An antibody approaching this site faces a largely polar surface: helices rich in acidic side chains, with arginines and a few hydrophobic residues among them, trailing off into a short C-terminal tail. Water solvates such charges well, so a binder has to repay the cost of covering them. The target here was an Rrf2 family transcriptional regulator from Bacillales, and the binder was an antibody Fv.

Target sequence: MNSDFSVAVHCVAFLAEKRNQRVTSEDIAQSVSVHPARLRKILSILRKENLIASKEGAKGGFTLSDPPERITLDKIFKITSKETLVPKCPDSNENCPIGRNLSNILIRVCHNAEQHFLNYLKGVTIQDIIDEINRSEGSV

Starting Fv: VH: EVHLVESGGALVKPGGSLKLSCAASGFDIEYGQSSWVRQTPDKRLEWVATIGADDTSTYYPDSVKGQFTISRDNAKNTLYLQMSSLKSEDTAMYYCSIYGFLNKNYWGQGTSVTVSS VL: DVLMTQTPLSLPVSLGDQASISCKSSQSYNYDDGTMYLEWYLQKPGQSPKLLVYKVSNRQSGVPDRFSGSGSGTDFTLKISRVEAEDLGTYYCFQLVKGSRAFGGGTKLEIK

All the structures and binding outcomes below were computed, and none was measured. Residues are numbered sequentially along each chain, not by an antibody scheme. Antibody residues are labeled heavy or light, and unlabeled ones belong to the target. Each design was made from the best one so far, called the parent.

## Design 1: heavy F101Y

Heavy Phe101 in CDR-H3 nestled against Val124, Asp128, Ile129 and Glu132. Heavy F101Y, which added a hydroxyl to the ring, was predicted to weaken binding. The tyrosine lost those contacts and only grazed Tyr120. The patch probably had no good place for a polar tip, and new hydrogen bonds elsewhere did not appear to compensate.

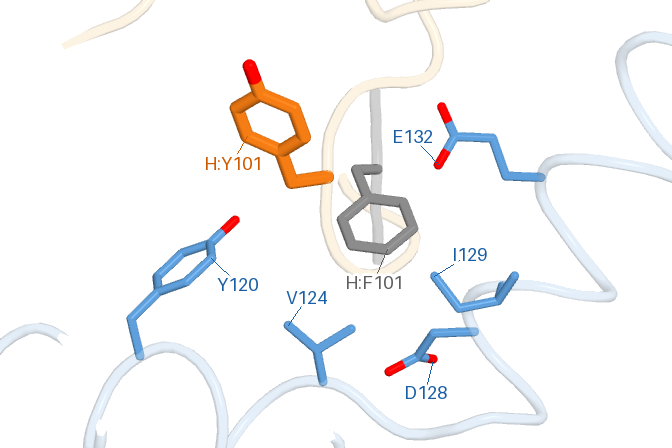
Heavy F101Y, with the old side chain in gray, the new one in orange, and target residues Tyr120, Val124, Asp128, Ile129 and Glu132 in blue. The close-ups each come from a single predicted structure, whose polar contacts are dashed; the text follows the consensus of the predictions, so the two can differ.

## Design 2: heavy Y99H, light D32S and light G99F

Heavy Tyr99 in CDR-H3 lay against Arg135 and hydrogen-bonded to it. Light Asp32 in CDR-L1 just reached Glu17 and Lys18, while light Gly99 in CDR-L3 brushed Gly138 and Ser139.

Predicted binding with the three mutations held about level, and the parent was retained. Heavy His99 kept little contact with Arg135, but light Ser32 hydrogen-bonded to Glu17 and light Phe99 covered Glu137, Gly138 and Ser139. Gains and losses may have canceled.

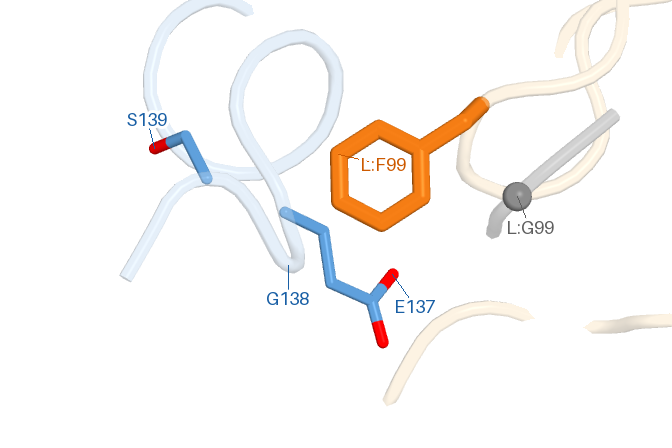
Light G99F beside Glu137, Gly138 and Ser139.

## Design 3: heavy Y59W

Heavy Tyr59 in CDR-H2 rested on the tail at Gly138 and Ser139. The modeled complex suggested that heavy Y59W tightened binding relative to the parent, and the mutation was carried forward.

The tryptophan lay against Ser136 and hydrogen-bonded to the backbone of Ser139. An indole offers a broad face and an NH donor, which plausibly suited a stretch where small side chains leave the backbone accessible.

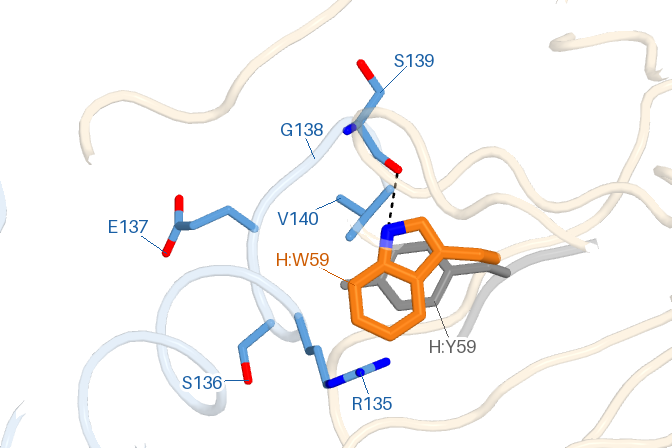
Heavy Y59W with the target's tail from Arg135 to Val140.

## Design 4: heavy Y99S, light D32S and light L96P

Heavy Tyr99 and light Leu96, in CDR-L3, both pressed against Arg135, and light Asp32 sat near the like charge of Glu17. There was reason to expect that these mutations made binding much weaker.

Neither heavy Ser99 nor light Pro96 kept a lasting contact with the target, and light Ser32 only skimmed Glu17 and Asn20. Heavy Gln33 in CDR-H1 also let go of Arg135. Stripping away the arginine's surroundings was the likely cause, though no single mutation could be blamed.

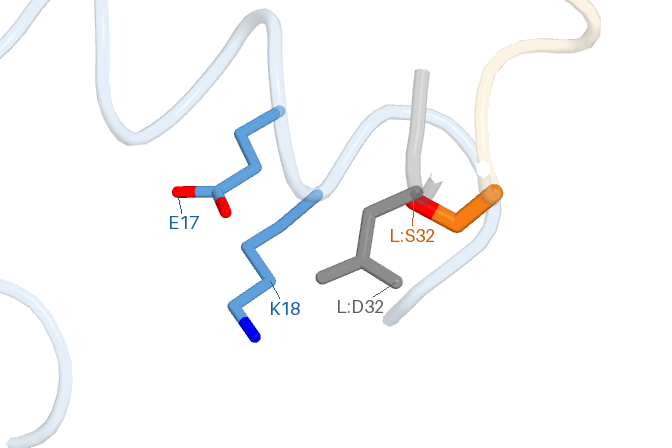
Light D32S near Glu17 and Lys18.

## Design 5: heavy Y99E, light D33L and light Y37H

Alongside heavy Tyr99, the partner of Arg135, two CDR-L1 residues changed. Light Asp33 hydrogen-bonded to Gln127 and Asn134 and touched Ile130, close to the acids Glu17 and Asp131. Light Tyr37 lay across Asp131, Asn134 and Arg135, with hydrogen bonds to Asp131 and Asn134.

Together the mutations were predicted to weaken binding greatly. The antibody could not be placed reliably on the target, so there were no new contacts to explain the result. A glutamate near an arginine looks attractive on paper, but this combination did not reward it.

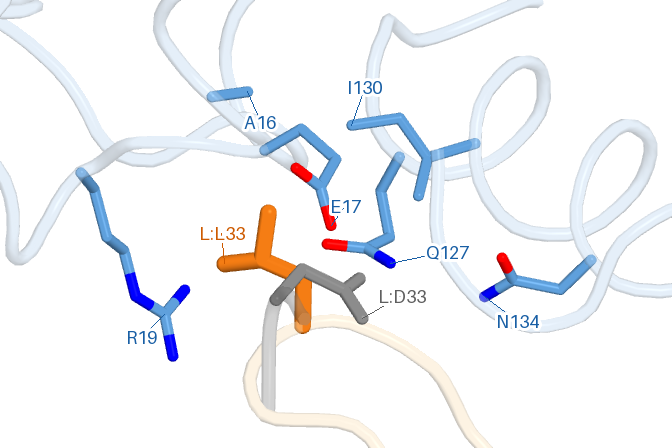
Light D33L with Glu17, Arg19, Gln127, Ile130 and Asn134.

## Design 6: light L96I

Light Leu96 leaned on Arg135, and this mutation moved its branch point closer to the backbone. Computed binding with light L96I worsened.

The isoleucine still met Arg135, and light Arg101 gained a hydrogen bond to that residue's backbone, while heavy Trp59 lost its bond to Ser139. The altered shape may have nudged the tail, but the local contacts gave no clear explanation.

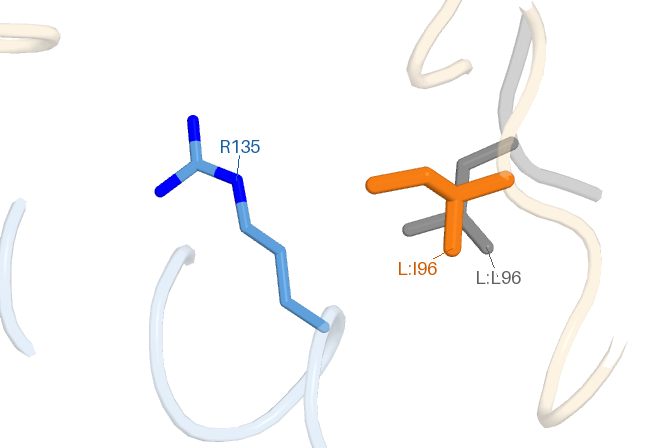
Light L96I next to Arg135.

## Design 7: light Y37N

This mutation put a small amide in place of the ring that spanned Asp131, Asn134 and Arg135. The modeled complex suggested that light Y37N did not appreciably change binding, and the parent stayed.

Light Asn37 only grazed Arg135, and heavy Trp59 and heavy Tyr99 lost their hydrogen bonds to the target. In exchange, heavy Trp59 reached Gly138 and light Tyr31 bonded to the backbone of Asn134, which may have offset the losses.

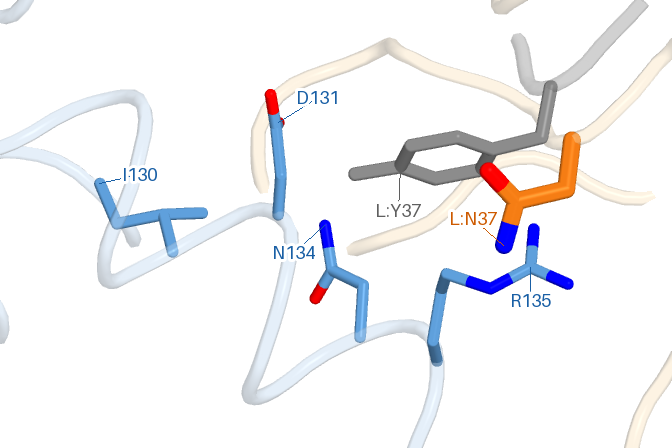
Light Y37N with Ile130, Asp131, Asn134 and Arg135.

## Design 8: light R101Y

Light Arg101 in CDR-L3 made only glancing contact with Arg135. There was reason to expect that light R101Y made binding weaker.

The tyrosine was just as peripheral, but heavy Gln33 lost its hold on Arg135 and heavy Trp59 lost its bond to Ser139. The effect was probably indirect, since a residue can help position its neighbors while hardly meeting the target itself.

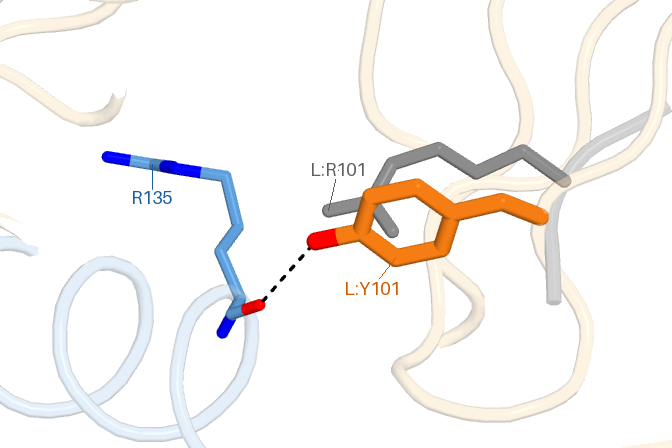
Light R101Y near Arg135.

## Design 9: heavy F101S

Heavy F101S removed the ring that sat against Val124, Asp128, Ile129 and Glu132. The mutation was predicted to weaken binding sharply.

Serine made no persistent contact with the target. Taken with the tyrosine result, this suggested that the patch needed both bulk and a nonpolar tip, to cover valine, isoleucine and the carbon stems of the acids.

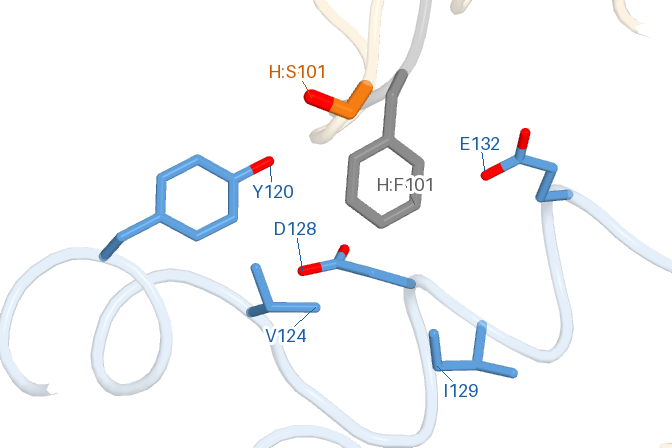
Heavy F101S with Tyr120, Val124, Asp128, Ile129 and Glu132.

## Design 10: light T35R

Light Thr35 in CDR-L1 lay just within reach of Gln127 and Asp131. Modeled binding with light T35R worsened.

The arginine formed a salt bridge with Glu69 and lay along Gln127, hydrogen-bonding to it, but it also approached Arg19. Light Asp33 lost Ile130, light Tyr37 lost Arg135, and heavy Trp59 lost its bond to Ser139. Repulsion and disturbed neighbors probably outweighed the new pairing.

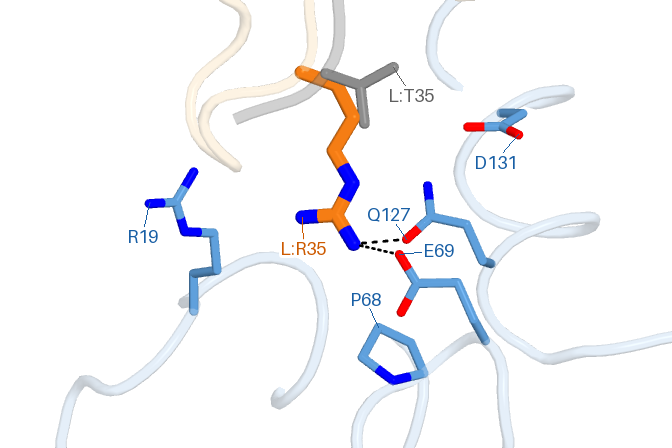
Light T35R among Arg19, Pro68, Glu69, Gln127 and Asp131.

## Design 11: heavy W59F, heavy Y99H and light D33H

In the parent, heavy Trp59 held Ser136 and Ser139, heavy Tyr99 held Arg135, and light Asp33 engaged Gln127, Ile130 and Asn134. The modeled complex suggested that the three mutations loosened binding.

Heavy His99 preserved the interactions with Arg135. Heavy Phe59, lacking a donor, simply rested on Gly138. Light His33 touched Glu17 and Ile130 and bonded to Asn134, but no longer to Gln127. The missing hydrogen bonds were plausible causes, though their effects could not be separated.

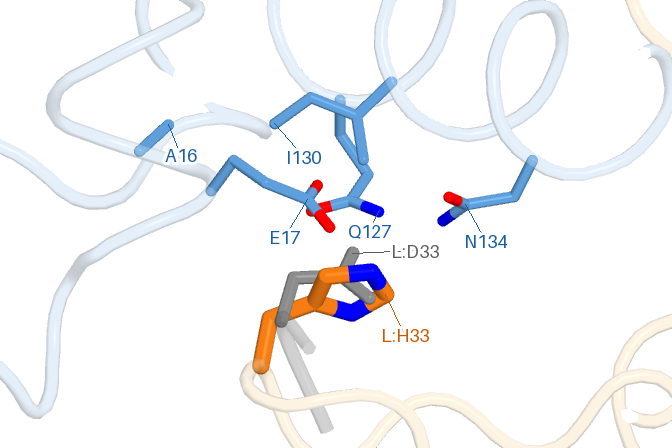
Light D33H with Ala16, Glu17, Gln127, Ile130 and Asn134.

## Design 12: light D33R

Light Asp33 bonded to Gln127 and Asn134 while sitting near Glu17 and Asp131, and this mutation reversed its charge. There was reason to expect that light D33R made binding weaker.

The arginine kept the Gln127 bond but left Asn134 and Ile130, reaching Pro68, a salt bridge with Glu69 and the like charge of Arg19. As at light position 35, reaching Glu69 seemed to come at the price of repulsion and existing contacts.

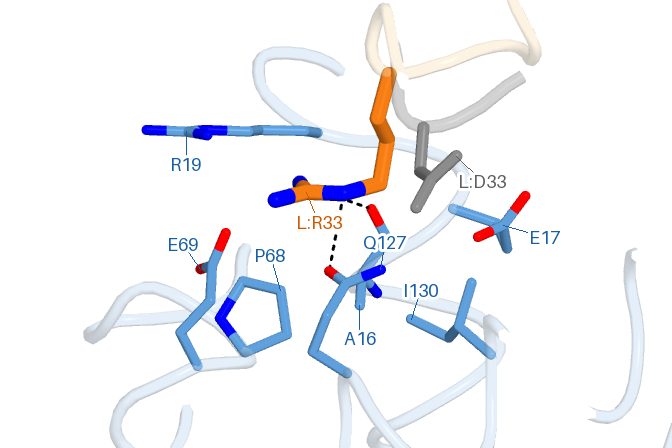
Light D33R among Glu17, Arg19, Pro68, Glu69, Gln127 and Ile130.

## Design 13: heavy T58I, light D32S and light Y37F

Heavy Thr58 in CDR-H2 brushed Val140, light Asp32 sat near Glu17, and light Tyr37 hydrogen-bonded to Asp131 and Asn134. The three mutations were predicted to strengthen binding, and this design became the parent.

Heavy Ile58 still only brushed Val140. Light Ser32 replaced a charge repulsion with a hydrogen bond to Glu17, and light Phe37 stayed against Asp131, Asn134 and Arg135 without its hydroxyl. Heavy Gln33 also gained a bond to Ser136. Relief near Glu17 may have helped, but light D32S had also appeared in level and much poorer designs, so the credit belonged to the set.

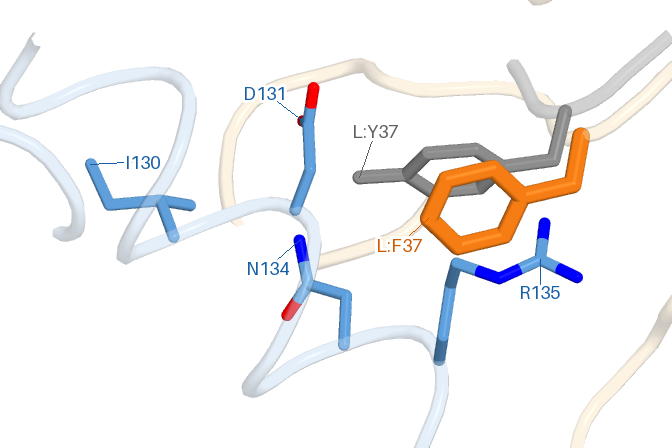
Light Y37F against Ile130, Asp131, Asn134 and Arg135.

## Design 14: light S32Y

The newly installed light Ser32 hydrogen-bonded to Glu17. Predicted binding with light S32Y worsened.

The tyrosine leaned on Glu17 without that bond, and light Asp33 lost contact with Ile130. The ring probably carried its hydroxyl too far out to do the serine's job.

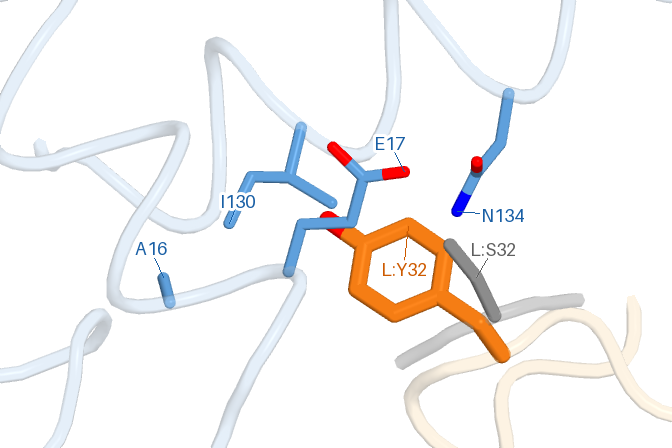
Light S32Y with Ala16, Glu17, Ile130 and Asn134.

## Design 15: heavy T56S

Heavy Thr56 in CDR-H2 made only faint contact with Val140. The modeled complex suggested that heavy T56S left binding about the same, and it was not kept. Serine was equally marginal, so the missing methyl group apparently mattered little.

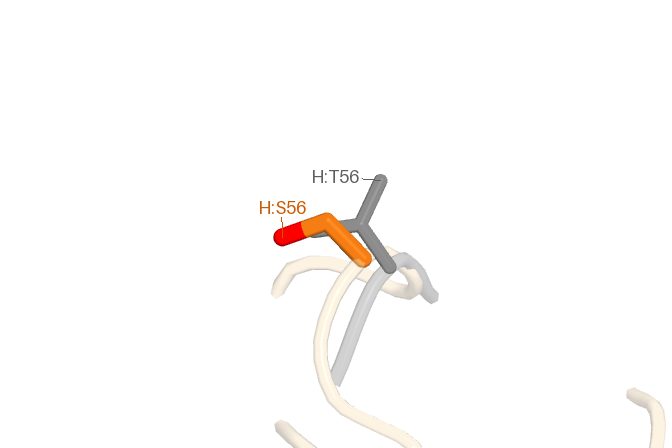
Heavy T56S, with no target residue close enough to be drawn.

## Design 16: light Y31W, light S32R and light T35N

Within CDR-L1, light Tyr31 rested on Asn134, light Ser32 bonded to Glu17, and light Thr35 skimmed Gln127, Asp131 and Asn134. There was reason to expect that the three mutations made binding far weaker.

Light Arg32 formed a salt bridge with Glu17, but light Trp31 left Asn134 and merely grazed Gly138 and Val140, while light Asn35 stayed marginal. Heavy Gln33 and heavy Trp59 both lost Ser136, although heavy Asn103 gained a bond to Arg135. The added bulk may have shifted the fit across both chains.

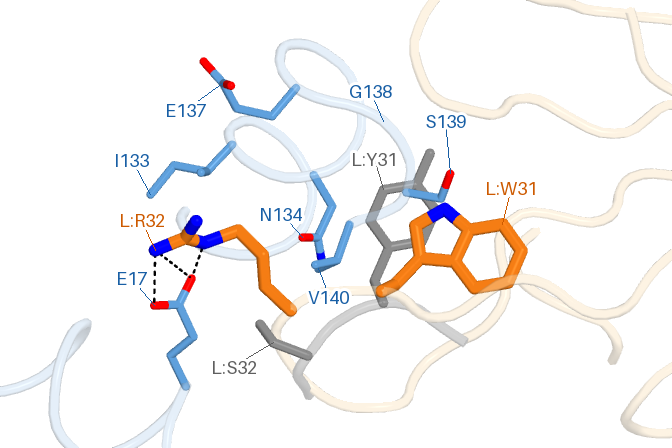
Light S32R and light Y31W with Glu17, Asn134 and the tail from Glu137 to Val140.

## The best design and what the target wanted

Design 13 was the best overall, with predicted binding far better than that of the starting Fv. It carried heavy T58I, heavy Y59W, light D32S and light Y37F, and its interface was modeled with moderate confidence.

Final Fv: VH: EVHLVESGGALVKPGGSLKLSCAASGFDIEYGQSSWVRQTPDKRLEWVATIGADDTSIWYPDSVKGQFTISRDNAKNTLYLQMSSLKSEDTAMYYCSIYGFLNKNYWGQGTSVTVSS VL: DVLMTQTPLSLPVSLGDQASISCKSSQSYNYSDGTMFLEWYLQKPGQSPKLLVYKVSNRQSGVPDRFSGSGSGTDFTLKISRVEAEDLGTYYCFQLVKGSRAFGGGTKLEIK

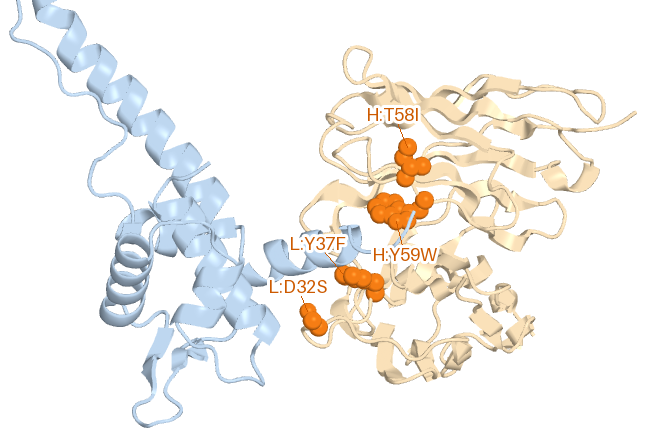
The whole final complex, with the target in pale blue, the binder in pale orange and the side chains that differ from the start as orange spheres.

The predictions favored a nonpolar ring at heavy 101, against Val124 and Ile129, and a tryptophan at heavy 59 that could both cover the tail and bond to its backbone. They also favored keeping Arg135 enclosed, with heavy Tyr99 and light Leu96 against it, light Glu39 pairing with its charge and heavy Gln33 holding its backbone.

In CDR-L1, the favored combination had a small neutral donor at light 32 facing Glu17, light Tyr31 on Asn134, and light Asp33 bridging Gln127 and Asn134 despite the nearby acids. Light 37 was more forgiving: phenylalanine served in the best design, and asparagine was tolerated. Nearby, light Lys55 in CDR-L2 paired with Asp131.

The predictions disfavored polar replacements at heavy 101, arginines reaching toward Arg19, extra bulk at light 32, and the changes tried at light 96 and light 101. On this charged surface, they favored preserving a close fit over adding a salt bridge that displaced existing contacts.